# Reading a minibinder interface on RecX

The surface covered by the binder is a mostly helical patch of the regulatory protein RecX from [Eubacterium] brachy, where hydrophobic side chains lie among lysines and a few acidic residues. The binder is a 63-residue miniprotein that meets this patch with two helices. All structures and binding outcomes here are model predictions, and experiments might show something different.

Target sequence: MGKSVGNAKECAIKYLSYKPRTEKEVRDYLIRKKFVLEEIDEAVNVIIKAGFINDIQYVCDYLTYALDRRYGKFKIDMELKKRGVSKFNIEDGFYQFEQLENVNLEDIQLKNALLERDEVFKKMEAAEDEKELRKSKEKLMRRLSYLGYDGSVISKVVRNC

Starting binder sequence: MSRRRRSRRRRKRRRWWRRLRRRLPQNGVRLEVEARDDDDDDDAVWAAMIAAMLELVERLSRE

Computed backbone of the complex, before any changes:
Amino acid sequence: MGKSVGNAKECAIKYLSYKPRTEKEVRDYLIRKKFVLEEIDEAVNVIIKAGFINDIQYVCDYLTYALDRRYGKFKIDMELKKRGVSKFNIEDGFYQFEQLENVNLEDIQLKNALLERDEVFKKMEAAEDEKELRKSKEKLMRRLSYLGYDGSVISKVVRNC
Amino acid sequence: MSRRRRSRRRRKRRRWWRRLRRRLPQNGVRLEVEARDDDDDDDAVWAAMIAAMLELVERLSRE
């Protein structure tokens, strides 16, 4: 039995005391610590009941961070899925974020993408040459794609160049 | 580790601990208000947080 002195609940509680974690992150951690699946299930279920794991709130917290970094919606969705948040909880978290902050995520996406455009064109020193304009548009498209913006947002932003 | 990164991490941790405390019964946990303003007591606050969280989880397990 490769577990530490404590049980799965103790191990999970210490893990959670450092920072917020998704349910999957806690389960994966306890698996790495070699707890048996029955003990993991029991620990995680009671910790959820206690309110120390909350994937919907995790989405809201991540949105605050990600939007400040000007990440696009696709990148946000992909990262939350990687961390084990279900599709339903992602959608519910997006909705709750919009209600709590009184914002529209699509509007924020466009605003942030336009800020990225401003940075790209600022560095190009307002070049008017058709060739350099094309290069700047291509750079912007690659950057917005990398940041995870969808094609409709990218098209809107590039068309206004 | 830079001061800016360390300060940001500390603010996130304290925000998280405040959220954890809202889940705990007030009678089961006495977290000193003064500890909020004193970084040197973070370890003591942390240990008290873990103990209170575990106490709640163990009680809920018995239900």

Each design makes one or more substitutions in the template, meaning the best binder so far. Target residues are always labelled as such, and all others belong to the binder.

## Design 1

Problem. Where does the W16D variant land relative to the template in predicted binding?

Solution. Far below it. In the first helix, W16 hydrogen-bonds to the backbone of target L16 and lies against target K19 and P20. Aspartate only grazes target Y18. Also lost are the hydrogen bond from W17 to the target S17 backbone, the salt bridge from R19 to target D61, and L20's contact with target F52. The large ring probably anchors this whole stretch.

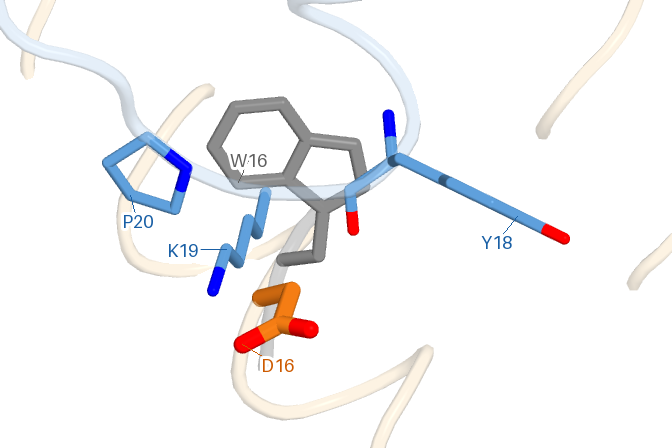
W16D near target Y18, K19 and P20, with the old binder laid onto the new pose, the old side chain gray, the new one orange and target residues blue. Each close-up shows one of several predicted models, with close polar atoms joined by dashes; some don't hold up in repeat predictions, and the text doesn't count them.

## Design 2

Problem. A colleague expects the R21D variant to bind more poorly than the template. Does the prediction agree?

Solution. No, predicted binding is comparable. Neither side chain at this first-helix position keeps in touch with the target, which likely explains why a charge reversal is tolerated.

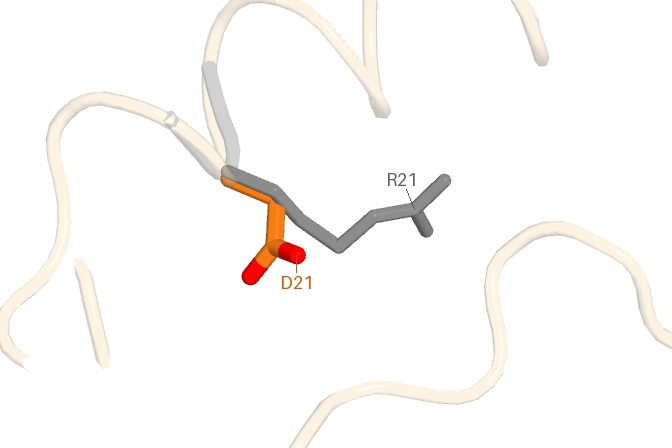
R21D, with no target residue close enough to draw.

## Design 3

Problem. Do L24I, L54K and L60E together favour binding or disfavour it?

Solution. They are predicted to disfavour it strongly. I24 preserves the first helix's contact with target F52. In the second helix, K54 keeps target E10 and adds target I13, while E60 keeps target A50 but loses target K49, despite their opposite charges. V57 also loses target V46. Replacing leucines with charged residues may weaken hydrophobic packing, but no single substitution can be blamed.

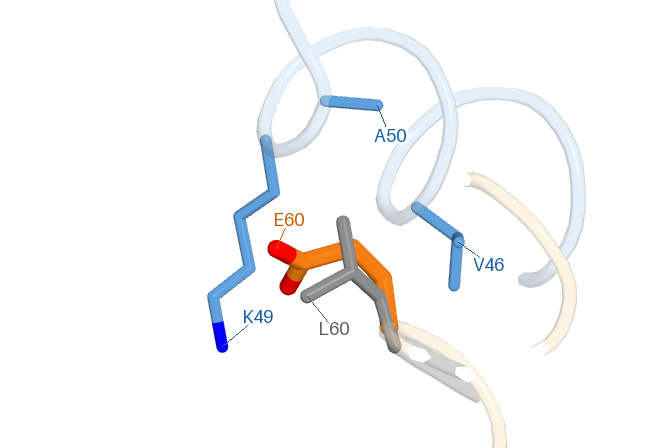
L60E with target V46, K49 and A50.

## Design 4

Problem. What is the predicted verdict on R23S?

Solution. Neutral. R23, in the first helix, rests against target loop residues G51 and F52. Serine retains only the latter contact, so arginine's length and charge seem dispensable.

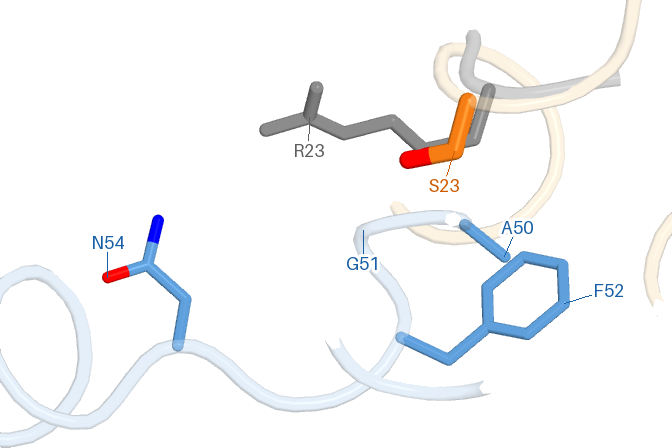
R23S with target A50, G51, F52 and N54.

## Design 5

Problem. Where does the W46Q variant land relative to the template?

Solution. Above it in predicted binding. In the second helix, W46 hydrogen-bonds to target S17 and presses against target S17 and Y18. Glutamine keeps the hydrogen bond and the tyrosine contact but gives up the packing against serine. A smaller, flexible amide may suit this polar spot, although the contacts alone do not explain the gain. W46Q is carried forward into the template.

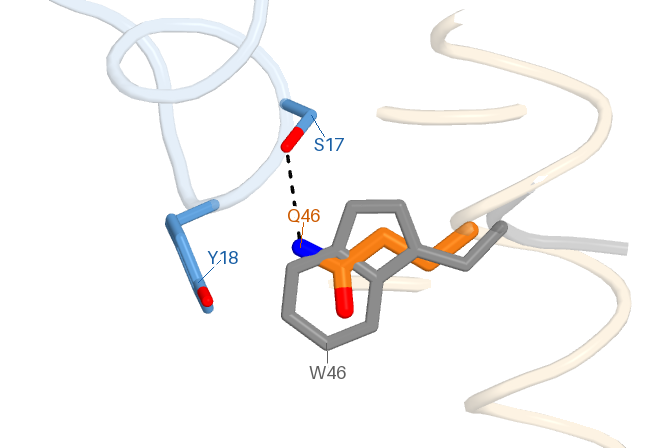
W46Q with target S17 and Y18.

## Design 6

Problem. Is it true, as a colleague thinks, that the R5E variant binds more poorly than the template?

Solution. No, the two are predicted to bind similarly. Position 5 lies early in the first helix, where neither residue engages the target, so its charge appears to matter little.

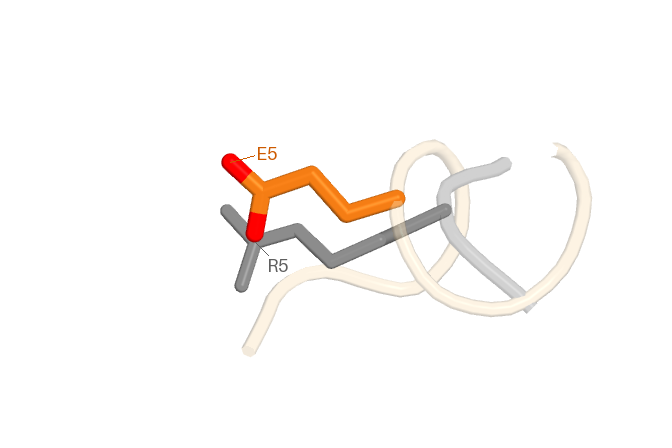
R5E, with no target residue near enough to show.

## Design 7

Problem. Is L20Y expected to favour binding or disfavour it?

Solution. It disfavours predicted binding by a wide margin. L20, in the first helix, nestles against target F52. Tyrosine meets target L16 and P20 instead, and the binder settles in a different position. W16's hydrogen bond, R19's salt bridge and R23's contact with target G51 all disappear. The longer aromatic side chain probably cannot fit where leucine does.

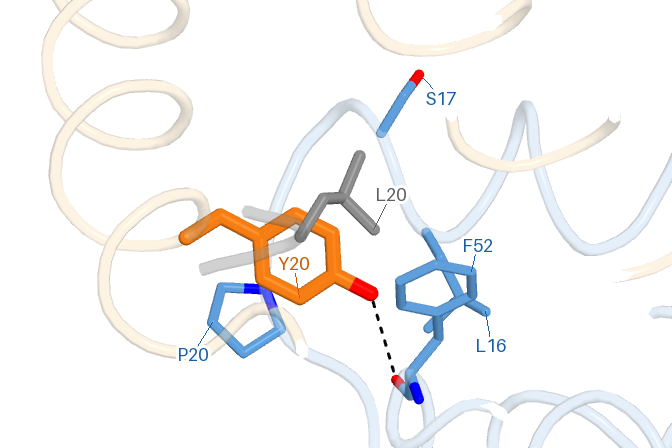
L20Y with target L16, S17, P20 and F52, the old binder overlaid on the new pose.

## Design 8

Problem. What verdict does the prediction give on R23I?

Solution. Neutral. Like serine, isoleucine keeps target F52 and loses target G51. With charged, small polar and hydrophobic residues faring alike, position 23 looks permissive.

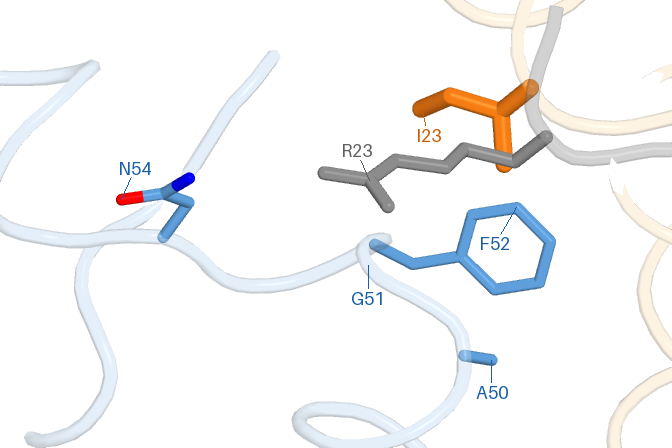
R23I with target A50, G51, F52 and N54.

## Design 9

Problem. Where does L20F place the binder relative to the template?

Solution. Below it in predicted binding, though the drop is smaller than with tyrosine. Phenylalanine still touches target F52, but R23 trades its packing against target G51 and F52 for a hydrogen bond to that glycine's backbone. Hydrophobicity alone seems insufficient at position 20, where shape probably matters too.

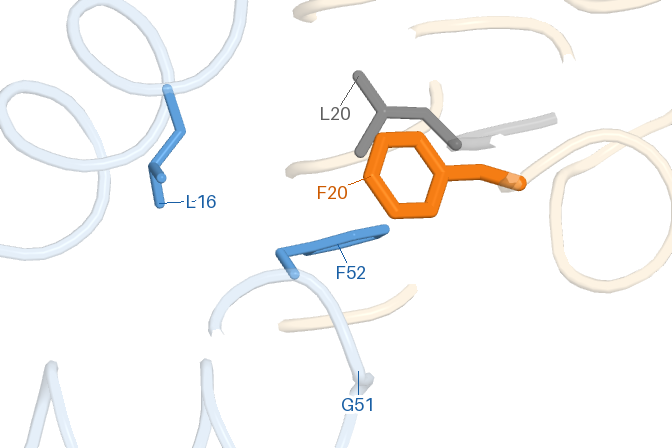
L20F with target L16, G51 and F52.

## Design 10

Problem. A colleague expects R19H, L20M and L56V together to weaken binding. Does the prediction agree?

Solution. Yes, predicted binding is weaker. H19 loses the salt bridge to target D61, while M20 still reaches target F52. In the second helix, the shorter V56 keeps target F52 but loses target A50. R23 gains a hydrogen bond to the target G51 backbone. The lost charge pair and altered packing are both plausible causes, and this design cannot separate them.

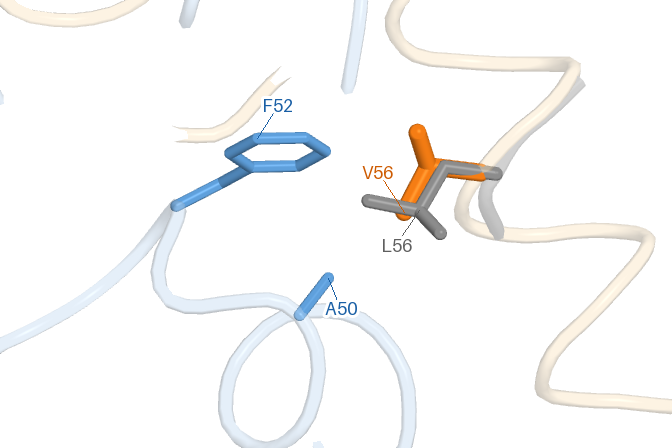
L56V with target A50 and F52.

## Design 11

Problem. Do S2T, S7E and R21D together favour binding or disfavour it?

Solution. Neither, according to the prediction. Position 2 is in the opening loop, the others are in the first helix, and none holds a contact with the target before or after. R23 gains a hydrogen bond to the target A50 backbone, with no evident benefit.

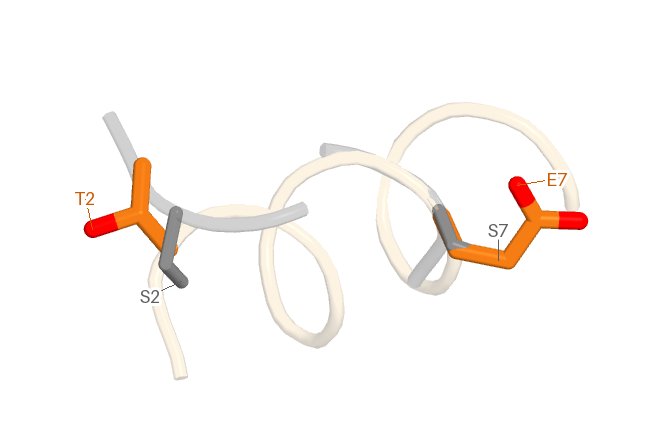
S2T and S7E, with no target residue close enough to draw.

## Design 12

Problem. What is the predicted verdict on R8T, L20E and R23Q together?

Solution. Highly detrimental. Position 8 stays clear of the target, while E20 and Q23 both leave target F52. The binder moves, bringing W17 against target P20 and M49 against target S17. W16 and W17 lose their hydrogen bonds to the target backbone, and W16 loses target K19. Since position 23 tolerates other substitutions, a charge at hydrophobic position 20 is the likeliest cause, though it is not tested alone.

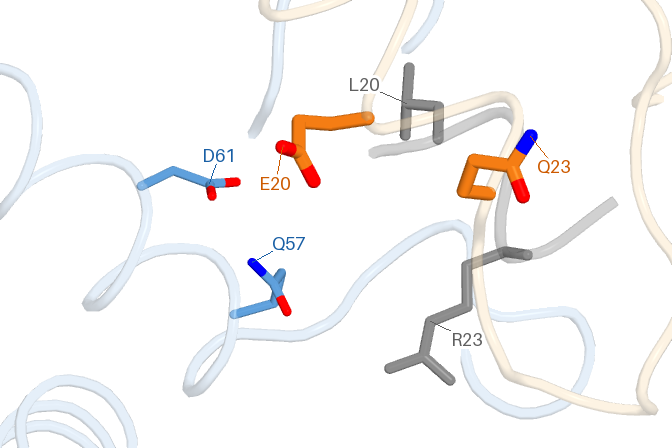
R23Q and L20E with target Q57 and D61, the old binder overlaid on the new pose.

## Design 13

Problem. Where does the variant with R23I, D42A and L54T land relative to the template?

Solution. On par in predicted binding. I23 again keeps target F52 but not target G51, and position 42 in the second helix stays off the interface. L54 lies against target K9 and E10, whereas threonine just brushes target I13. Elsewhere, W16 gains target F52, M53 gains target L16 and S17, and V57 loses target I47. These gains and losses may offset each other.

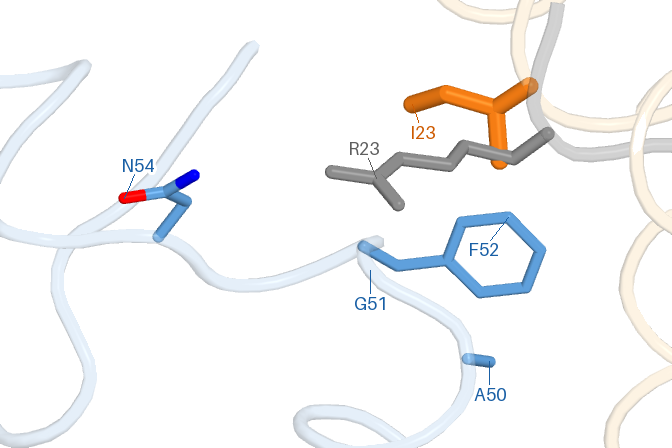
R23I with target A50, G51, F52 and N54.

## Design 14

Problem. Is it true, as a colleague thinks, that the variant with W16M, L20W and V57Y binds more poorly than the template?

Solution. Yes, predicted binding is much weaker. M16 loses hold of the target, and W20 takes over the old tryptophan's contacts while keeping target F52. In the second helix, Y57 gains target I13 and A43 but loses target F52. R23 leaves target G51 and F52 for a salt bridge with target D61, N27 hydrogen-bonds to the target G51 backbone, and S61 loses its hydrogen bond to target K9. The new contacts apparently cannot replace the original fit, though the blame cannot be apportioned.

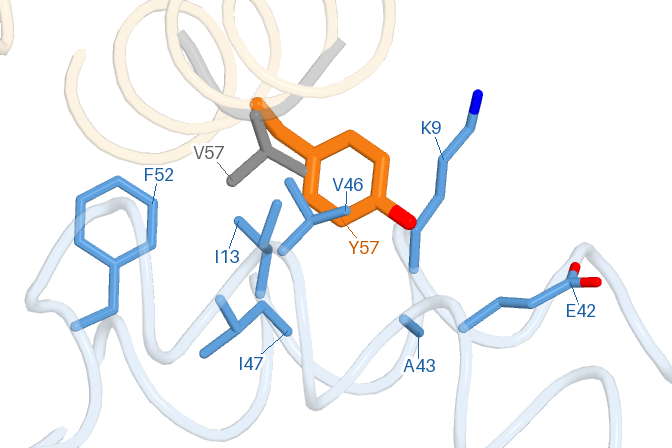
V57Y with target K9, I13, E42, A43, V46, I47 and F52.

## Design 15

Problem. Does L54M favour binding or disfavour it?

Solution. Neither, the prediction suggests. Methionine preserves leucine's contacts with target K9 and E10 and also reaches target I13. Extra hydrophobic contact here seems to add little.

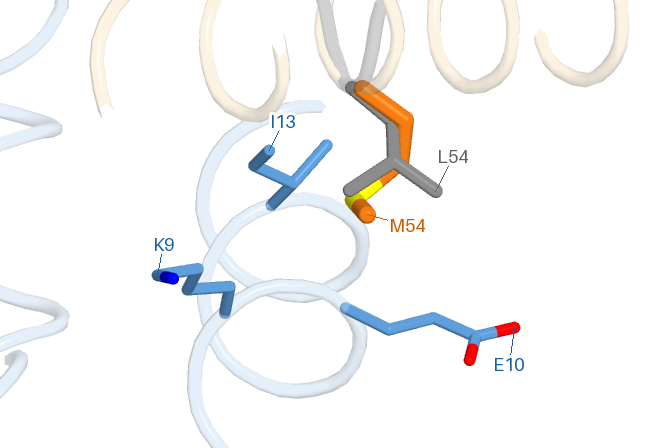
L54M with target K9, E10 and I13.

## Design 16

Problem. What is the predicted verdict on R8L, R13H and L54M together?

Solution. Detrimental. M54 makes the same contacts as in design 15, where it is neutral, which points to the first-helix substitutions or the combination. Yet position 8 remains away from the target, and H13 merely skims target Y18, where arginine skims target S17 and Y18. These small differences do not explain the decline.

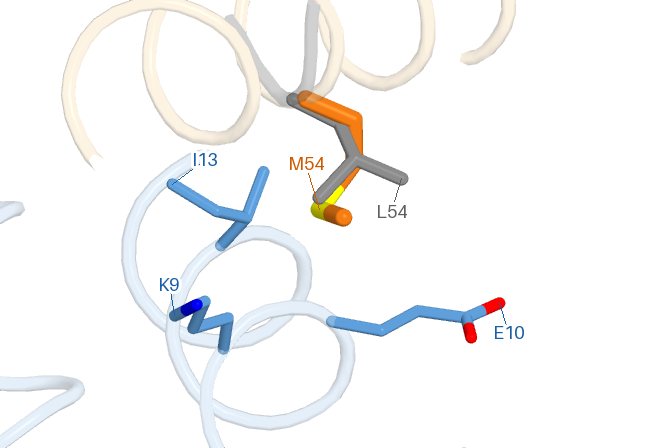
L54M with target K9, E10 and I13.

## Design 17

Problem. Where does the variant with P25R, A47R and L54T land relative to the template?

Solution. Above it in predicted binding. Positions 25 and 47, in the first and second helices respectively, have no lasting target contact before or after. T54 gives up target K9 and E10 for a light touch on target I13, and V57 loses target I47. The contacts do not explain the gain. Replacing proline may steady the helix, but no substitution is isolated, and design 13 includes L54T without improving. All three are carried forward.

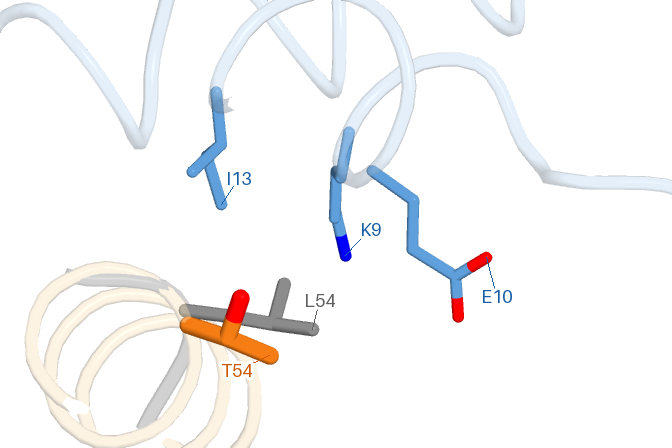
L54T with target K9, E10 and I13.

## The resulting binder

Design 17 is the best overall. It carries P25R, W46Q, A47R and L54T, has a confidently modelled interface, and is predicted to bind better than the starting design.

Final binder sequence: MSRRRRSRRRRKRRRWWRRLRRRLRQNGVRLEVEARDDDDDDDAVQRAMIAAMTELVERLSRE

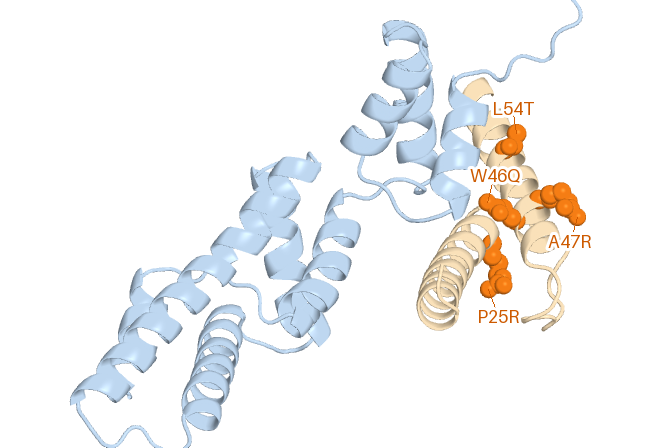
The whole final complex, with the target pale blue, the binder pale orange and side chains that differ from the start shown as orange spheres.

## What this target wants

The predictions favour a hydrophobic cluster around target F52, formed by binder L20, L24, M53, L56 and V57. Leucine is preferred at position 20: aromatic replacements fare worse on their own, and every combination that alters it also declines. They likewise favour tryptophan at position 16, lying against target K19 and P20 and hydrogen-bonding to the target backbone, and glutamine over tryptophan at position 46, beside target S17 and Y18.

The final model also keeps W17's hydrogen bond to the target S17 backbone, R19's salt bridge to target D61, S61's hydrogen bond to target K9, I50 against target K14 and S17, and L60 against target K49 and A50. None of these is tested alone. Binder E58 sits near the like-charged target E10, a possible repulsion that remains unexplored.

Positions 5, 21 and 23 tolerate the single substitutions tried, and position 54 accepts methionine or, in combination, threonine. The predictions argue against aspartate at position 16, added bulk or charge at position 20, and counting on new contacts to make up for a disturbed fit around target F52.